The target is a BPL/LPL catalytic domain-containing protein from Tissierellia.

Target sequence: MIFIENNSNDIFFNLALEEYIFEKFKDDDIFMLWINSPVVVIGKHQNLIEEVNMKYCNENNIKIARRLSGGGTVFHDLGNLNYSIITNTKGDTQINFKEFLKPVYKALKNLKIDVSISNRNDLKLYDKKICGHSEFVRKKRVLHHGCILFDTDLINLKGALNVKKKKIISNSAKSVRSEVGNLKELCKLNYDILDFKKILKNEVCKLFLKNSSYELTCSDIENVNKLSKEKYSTIEWIYGQSPKSTVILDDNKNIKMDISSGKIEKVYGDENLKTLIGKYYTYNDILDKFNNSKLSIYKEKIMNML

Starting minibinder: LSEKIMKKMMIFFLGVKEEEYEKYNPIVELYQYFNQQEGIEKAVNRKKSQLSEEEKKEFNEIIEYLSKFQ

This is the structural model for those sequences.
């Protein structure tokens, strides 16, 4: 097991680092722990506008990011400990999601944190979700990563993920929200997240025969910063990877907008909407446009979807 | 399991571009898609009008396989 030393709280750097180490270390078992400043992280295939309360995020200085793996939307902040485990499959083409959880599950059990695995493969404690996870698999290489709610701001979590999904039509999965909890509160832990990071690092590493640490070189950091800037922080990645959807402004009058690659592609029922074609469906761009007197009749409805 | 049908599901439900299909493990992506839903049966039923009877049967076979991971 190679542990990647990383103290960045920048979500775009950390997501780029995950992909970078996934591609760089093709045969080694990799372990990384990471913490982000406040951010909503959507899965690769999710429709951003159905999963994120963009207004809440803007008002509370919460970033929006898209990760490499599929699955559902999560919230990260300085109280959320993320982990990444990168391994090769043992020559079996079959995927075993419970096997991917075992290192973290065993580590928590060894700490006397008596989590259970739900039928959805989440980790729960006292019927509250404390860890969700997802995977990205290319050939034999597996990225398994998850987020542990240690001392997360649950008010911001609930607010940022509180989306009124009515009037948006898509083929995308709509997330089912679980009741969540923090390990620190549920287990009455007396240490902070940085202590928990050290403790969890040690317990996971004990499950492997050989362990070492890797410090990122200047070249590594340069490559990760380039990937962050050119992919993970871009509107083309965050918004543009969303599947197609339709935003309904007035169902009775057939007034609607088709969203493709994060942009308004086609409009119906009101010629004044044509000025929006080609623009990204973002909080700032959309809000300003619907303050226009010709479009202001839709403003209340749009504010409820942003 | 049929690769053709899994590819069709990836394009239809996840919005994966056909030229990008080879970048993914379809079992992993489809499992994660259906696992986050209110229920696999409910998701299929909401899209039922867009599926032929043959497509519904083939999708159900894949969904049954994926349920073994739960």
């Amino acid at each position: 097991m190679i542990f990647i030393e990383n103290n960045s709280n920048d979500i775009f750097f950390n997501l780029a680092l995950e992909e970078y180490i996934f591609e760089k270390f093709k045969d080694d078992d990799i372990f990384m722990l990471w913490i982000n400043s406040p951010v909503v992280v959507i899965g690769k295939h999710q429709n951003l506008i159905e999963e994120v309360n963009m207004k809440y995020c803007n008002e509370n200085n919460i970033k929006i990011a898209r990760r490499l793996s599929g699955g559902g939307t999560v919230f990260h902040d300085l109280g959320n400990l993320n982990y990444s485990i990168i391994t090769n499959t043992k020559g079996d083409t079959q995927i075993n999601f419970k096997e991917f959880l075992k290192p973290v599950y065993k580590a928590l059990k060894n700490l006397k944190i008596d989590v259970s695995i739900s039928n959805r493969n989440d980790l729960k404690l006292y019927d509250k979700k404390i860890c969700g996870h997802s995977e990205f698999v290319r050939k034999k290489r597996v990225l398994h990563h998850g987020c542990i709610l240690f001392d997360t701001d649950l008010i911001n979590l609930k607010g940022a993920l509180n989306v009124k999904k009515k009037k948006i039509i898509s083929n995308s999965a709509k997330s089912v929200r679980s009741e969540v909890g923090n390990l620190k509160e549920l287990c009455k832990l007396n240490y902070d997240i940085l202590d928990f990071k050290k403790i969890l690092k040690n317990e996971v590493c004990k499950l492997f025969l050989k362990n070492s640490s890797y410090e990122l070189t200047c070249s590594d950091i340069e490559n990760v910063n380039k990937l962050s800037k050119e992919k993970y922080s871009t509107i083309e990645w965050i918004y543009g990877q969303s599947p197609k959807s339709t935003v309904i402004l007035d169902d009775n009058k057939n007034i609607k907008m088709d969203i493709s690659s994060g942009k308004i592609e086609k409009v119906y029922g009101d010629e004044n909407l044509k000025t929006l074609i080609g623009k990204y469906y973002t909080y700032n761009d959309i809000l300003d446009k619907f303050n226009n007197s010709k479009l202001s009749i839709y403003k209340e409805k749009i504010m409820n979807m942003l | 399991l049929s690769e053709k049908i899994m590819k069709k599901m990836m394009i239809f439900f996840l919005g994966v571009k056909e030229e990008e299909y080879e970048k993914y493990n379809p079992i992993v992506e489809l499992y994660q898609y259906f696992n986050q839903q209110e229920g696999i049966e409910k998701a299929v039923n909401r899209k039922k009008s867009q599926l032929s009877e043959e497509e519904k049967k083939e999708f159900n076979e894949i969904i049954e396989y994926l349920s073994k991971f739960q």

All structures and binding effects here are predicted by computation, not measured.

True or false: K23M with Y24H weakens the starting design's predicted binding? True, so the starting design remains the baseline. The binder's loop residue Tyr24 hydrogen-bonds to the target's Lys44 and rests against His45 and Phe136, whereas histidine only grazes Lys44 and His45. Met23 loses the faint contacts of Lys23. Either substitution, or the accompanying shifts near the target's Phe97, could be responsible.

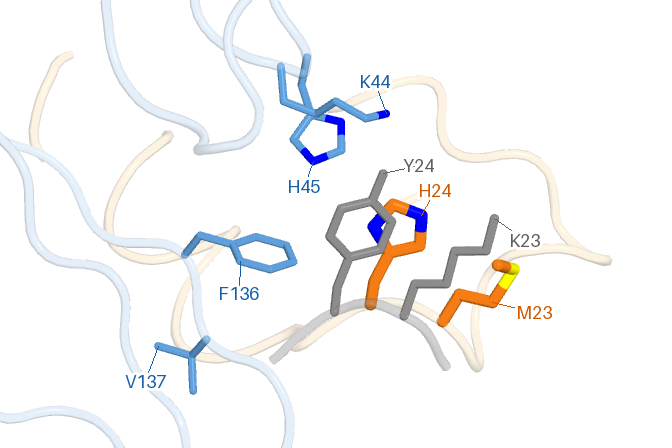
Y24H and K23M beside the target's Lys44, His45 and Phe136, with old side chains gray, new ones orange and target residues blue. These views use one predicted model apiece and draw its polar contacts as dashes; a bond that most other predictions lack is treated as absent in the text.

Where does N25G with K47S belong: stronger, weaker or unchanged binding? Weaker, by prediction. Gly25 keeps the binder's backbone hydrogen bond to the target's Val137 but has no side chain to lay against it. In helix 4, Ser47 gives up lysine's hydrogen bonds to the target's Ser170 and Asn171. The two effects cannot be separated.

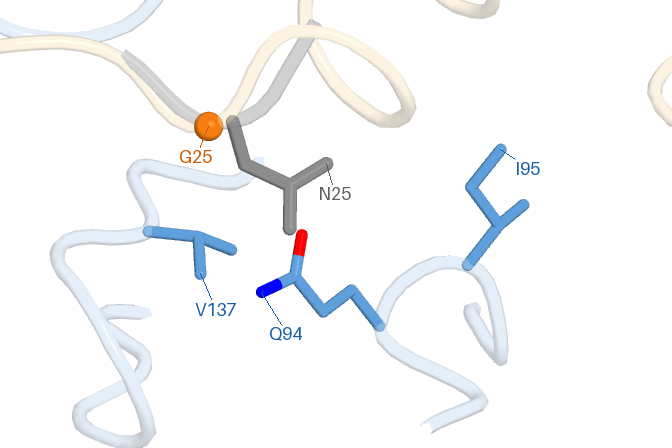
N25G near the target's Gln94, Ile95 and Val137.

What is the verdict on K47H with F69W: tighter, looser or the same? Looser, as modelled. His47 still bonds to the target's Ser170 backbone, though no longer to Asn171. In helix 5, Trp69 spreads over the target's Gln94, Ile95 and Phe97 but loses the backbone hydrogen bond that Phe69 makes to Asn121. The larger ring may fit less well here.

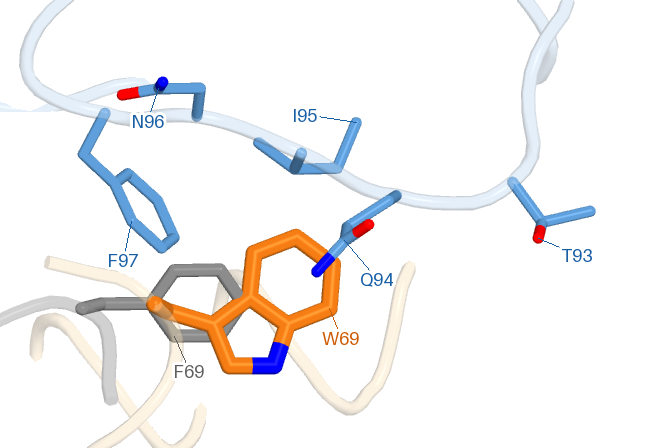
F69W beside the target's Gln94, Ile95 and Phe97.

Is the mutant with V28Y and Q36W predicted to bind more strongly? No, it appears to bind more weakly. Both positions lie in the binder's helix 3. Tyr28 reaches the target's Phe100 but leaves Ile95 and Glu135, which valine touches. Trp36 lies against the target's Gln46, Gly71 and Gly72 without glutamine's hydrogen bond to Gln46. The added bulk may disturb the seating of the helix.

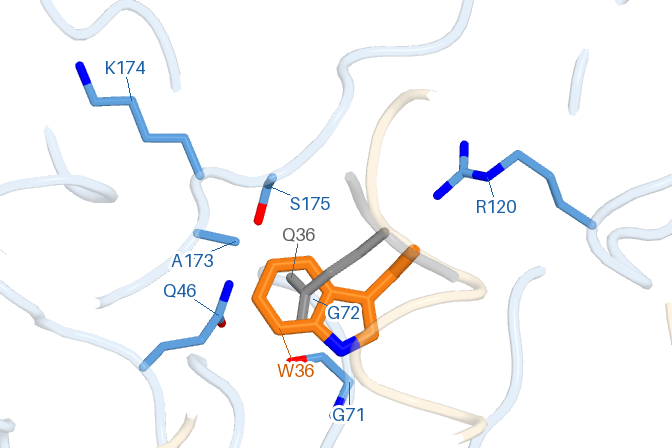
Q36W among the target's Gln46, Gly71, Gly72 and Ser175.

Does Y24A with F69L reduce predicted binding? Yes, it does. Ala24 retains only the contact with the target's Phe136, and Leu69 merely brushes Ile95 and Phe97, with no bond to Asn121. A new salt bridge from the binder's Glu20 to the target's Lys44 apparently cannot make up for removing both aromatic rings.

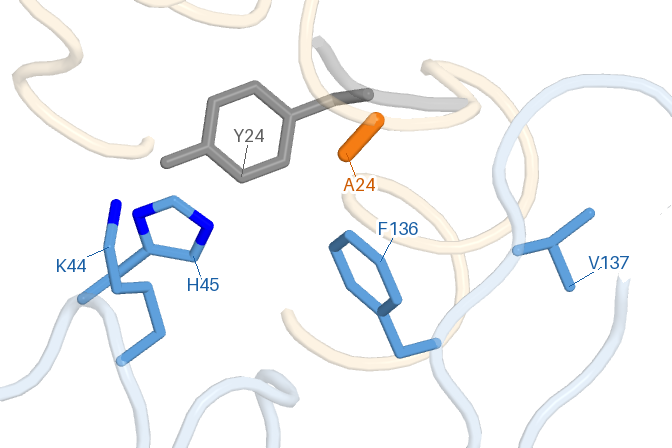
Y24A near the target's Lys44, His45 and Phe136.

True or false: N35F with I40P weakens predicted binding? False, it strengthens it, and this mutant becomes the baseline. The substituted residues' own contacts do not explain why. Phe35, in helix 3, loses asparagine's hydrogen bonds to the target's Arg120, and neither isoleucine nor proline at loop position 40 holds the target steadily. Nearby, however, the binder's Gln37 gains a hydrogen bond to the target's Gln46 and contact with Gly71, while Glu38 meets Ala173. Proline restricts the backbone, so the pair may favor a better loop shape.

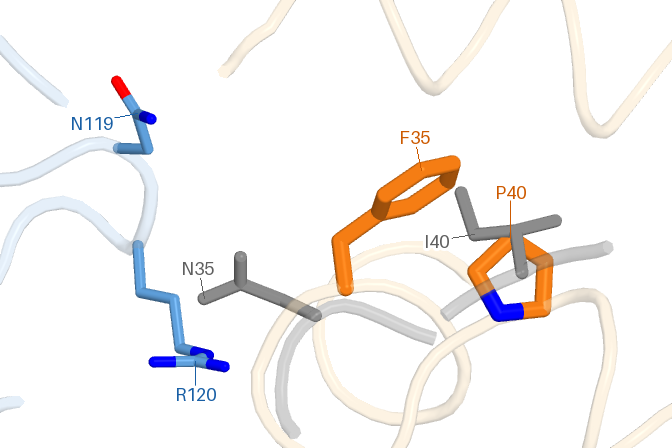
N35F and I40P, with the target's Asn119 and Arg120.

Is L14Y with N25L best sorted as stronger, weaker or unchanged? Far weaker, according to the prediction. In the baseline, Leu14 of helix 1 leans on the target's His45, and Asn25 pairs its backbone with Val137. The mutant cannot be placed reliably on the target, so its contacts are unknown. Crowding or a disturbed loop could be the cause.

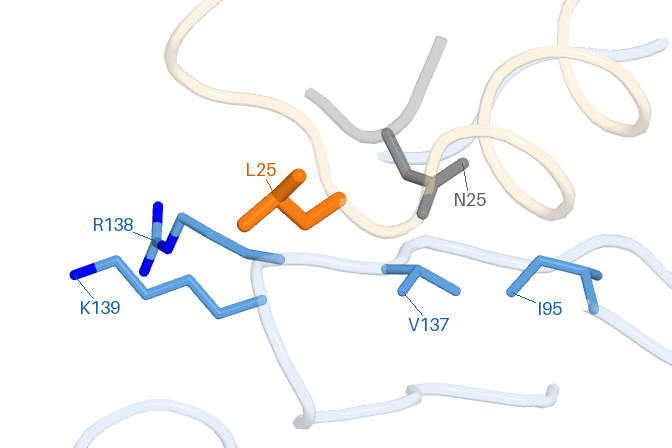
N25L laid onto the baseline's pose, near the target's Ile95, Val137 and Arg138.

Tighter, looser or the same for F35Y with E38Q? Much looser, as computed. Tyr35 only skims the target's Arg120, as Phe35 does. The binder's Glu38 sits against the target's Ala173 and Lys174 and hydrogen-bonds to the Lys174 backbone, but Gln38 hardly reaches either. The binder's Gln37 also loses its bond to the target's Gln46. The loop seems to come loose, perhaps partly because a negative charge is removed near a lysine and an arginine.

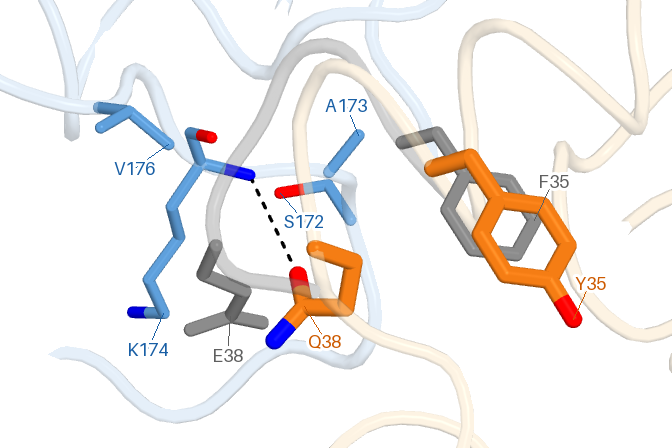
E38Q and F35Y, with the target's Ala173, Lys174 and Val176.

Is the mutant with Q37M and K47F predicted to bind more strongly? Yes, and it is carried forward as the baseline. Met37 trades glutamine's hydrogen bond to the target's Gln46 for packing against it, adds Gly72, and keeps Gly71, Ala173 and Lys174. A flexible, nonpolar chain plausibly suits this glycine-lined site. Phe47 drops lysine's contact with the target's Asn171, while the binder's Phe12 now touches and bonds to that residue. Either substitution could contribute.

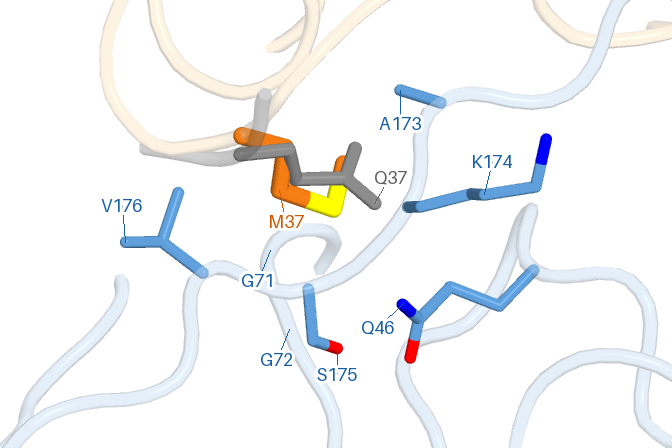
Q37M among the target's Gln46, Gly71, Gly72, Ala173 and Lys174.

Does Y24H with Y31N reduce predicted binding? No, binding holds, and the baseline is kept. His24 again makes only faint contact with the target's Lys44 and His45. Asn31, in helix 3, loses tyrosine's hydrogen bond to the target's Asn121 and most of its contact with Phe97. A new bond from the binder's Gln32 to the target's Gly70 backbone may compensate. Neither tyrosine appears essential in this background.

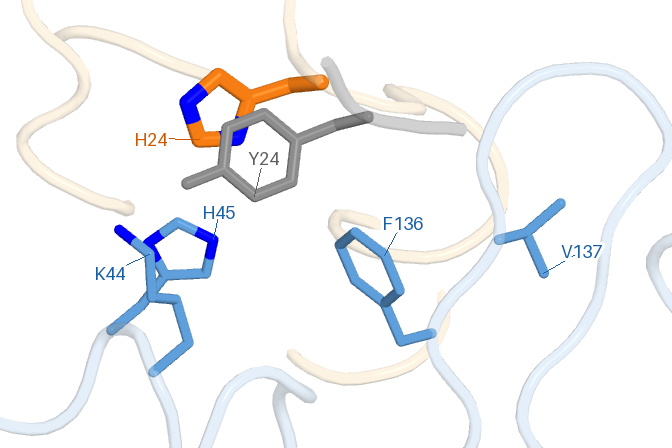
Y24H beside the target's Lys44, His45 and Phe136.

True or false: P40R with A43N weakens predicted binding? False; it barely shifts, and the baseline stays. Pro40 by now rests on the target's Asn171 and Ser172, whereas Arg40 only grazes Ala173. In helix 4, Asn43 keeps alanine's contact with Asn171 and adds hydrogen bonds to the backbone of Asn171 and Ser172. The gain and loss may cancel.

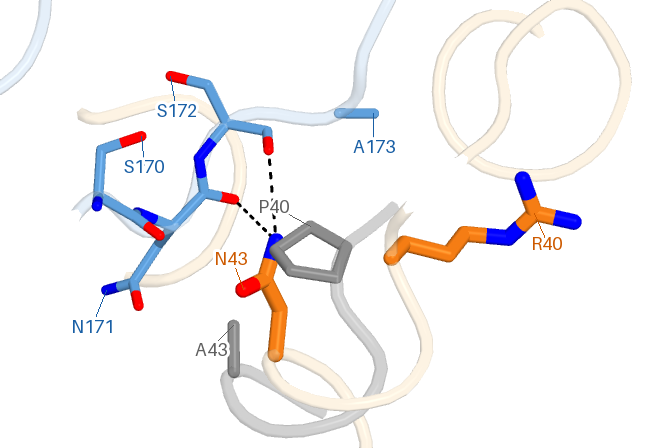
A43N and P40R along the target's Ser170, Asn171, Ser172 and Ala173.

Which bin fits V28N with M37Y: stronger, weaker or no change? Weaker, in the model. Asn28 hydrogen-bonds to the target's Gln94 backbone and Glu135 but abandons the nonpolar Ile95 and Phe97. Tyr37 bonds to the target's Gly71 and Arg120 while leaving Gln46 and Lys174. The new polar contacts seem a poor exchange for close packing.

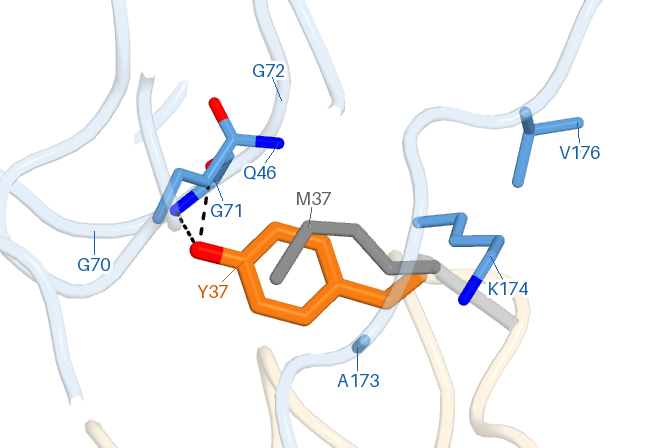
M37Y among the target's Gln46, Gly71, Gly72, Ala173 and Lys174.

How does K23D with E38D bind: tighter, looser or the same? About the same, by prediction, so neither is kept. Position 23, in helix 2, stays at the fringe of the target's Phe136, Val137 and Arg138 despite the charge reversal. The shorter Asp38 no longer reaches the target's Val176 but preserves the negative charge and the backbone bond to Lys174, which may be what matters more.

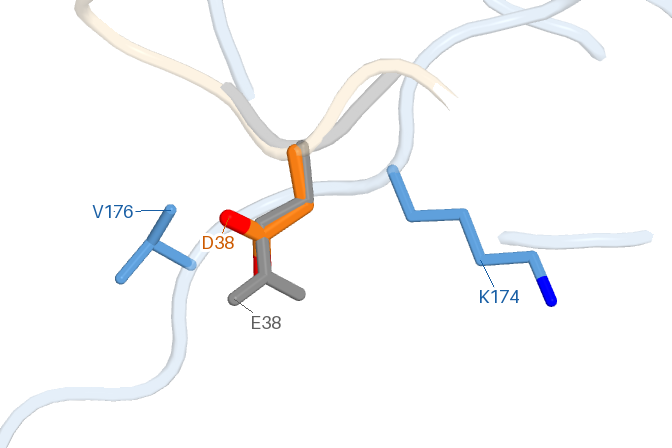
E38D beside the target's Lys174 and Val176.

Is the mutant with M37F and E38Y predicted to bind more strongly? No, it appears weaker. Phe37 touches only the target's Gly71 and Gly72, losing Gln46, Ala173 and Lys174, perhaps because a rigid ring cannot follow the surface as methionine does. Tyr38 keeps glutamate's contacts and adds packing and a hydrogen bond to the target's Arg120, but gives up the charge.

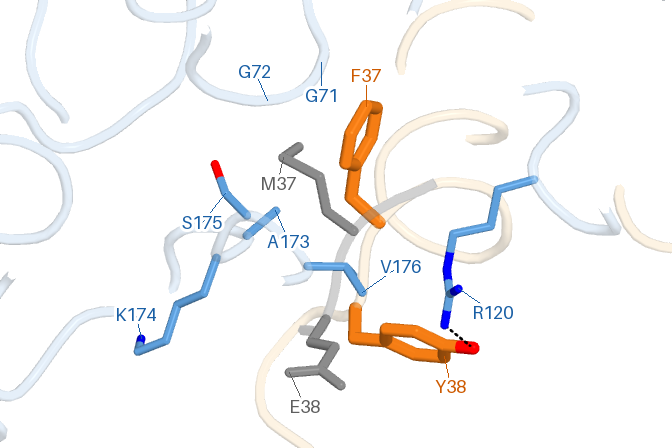
M37F and E38Y near the target's Gly71, Gly72, Arg120, Lys174 and Val176.

Does Q32E with M37R reduce predicted binding? Yes, and the baseline stands. In helix 3, Glu32 bonds to the backbone of the target's Gly71 and Glu135, but its negative charge lies close to that of Glu135, which probably repels it. Arg37 loses methionine's contacts with the target's Gln46 and Gly72 and brings a positive charge to a site beside Lys174.

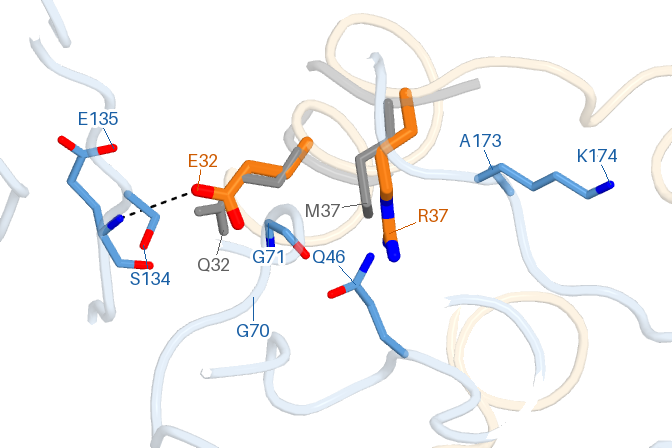
M37R and Q32E near the target's Gln46, Gly71, Glu135 and Lys174.

The best design overall carries N35F, Q37M, I40P and K47F, and is predicted to bind far better than the start, with a confidently modelled interface.

Final sequence: LSEKIMKKMMIFFLGVKEEEYEKYNPIVELYQYFFQMEGPEKAVNRFKSQLSEEEKKEFNEIIEYLSKFQ

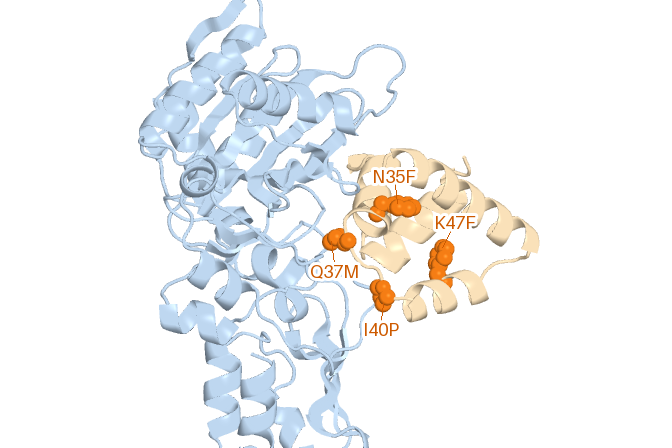
The final complex, with the target pale blue, the binder pale orange and side chains that differ from the start as orange spheres.

What does this target want from a binder? Since substitutions come in pairs, each preference is an inference. The predictions favor a well-seated loop after helix 3, with flexible, nonpolar Met37 against the target's Gln46, Gly71, Gly72, Ala173 and Lys174, and an acidic residue at 38 whose backbone bonds to Lys174. They also favor the binder's Phe35, Pro40 and Phe47, possibly for indirect reasons.

Elsewhere, they favor compact Val28 and aromatic Phe69 on the target's Ile95 and Phe97, neutral Gln32 beside Glu135, Asn25 along Val137, and Leu14 against His45. Binder positions 23, 24, 31, 40 and 43 tolerate at least some paired changes. The changes to avoid, on these predictions, are rings or arginine at 37, an uncharged residue at 38, an acid at 32, large or polar replacements at 28, and L14Y together with N25L.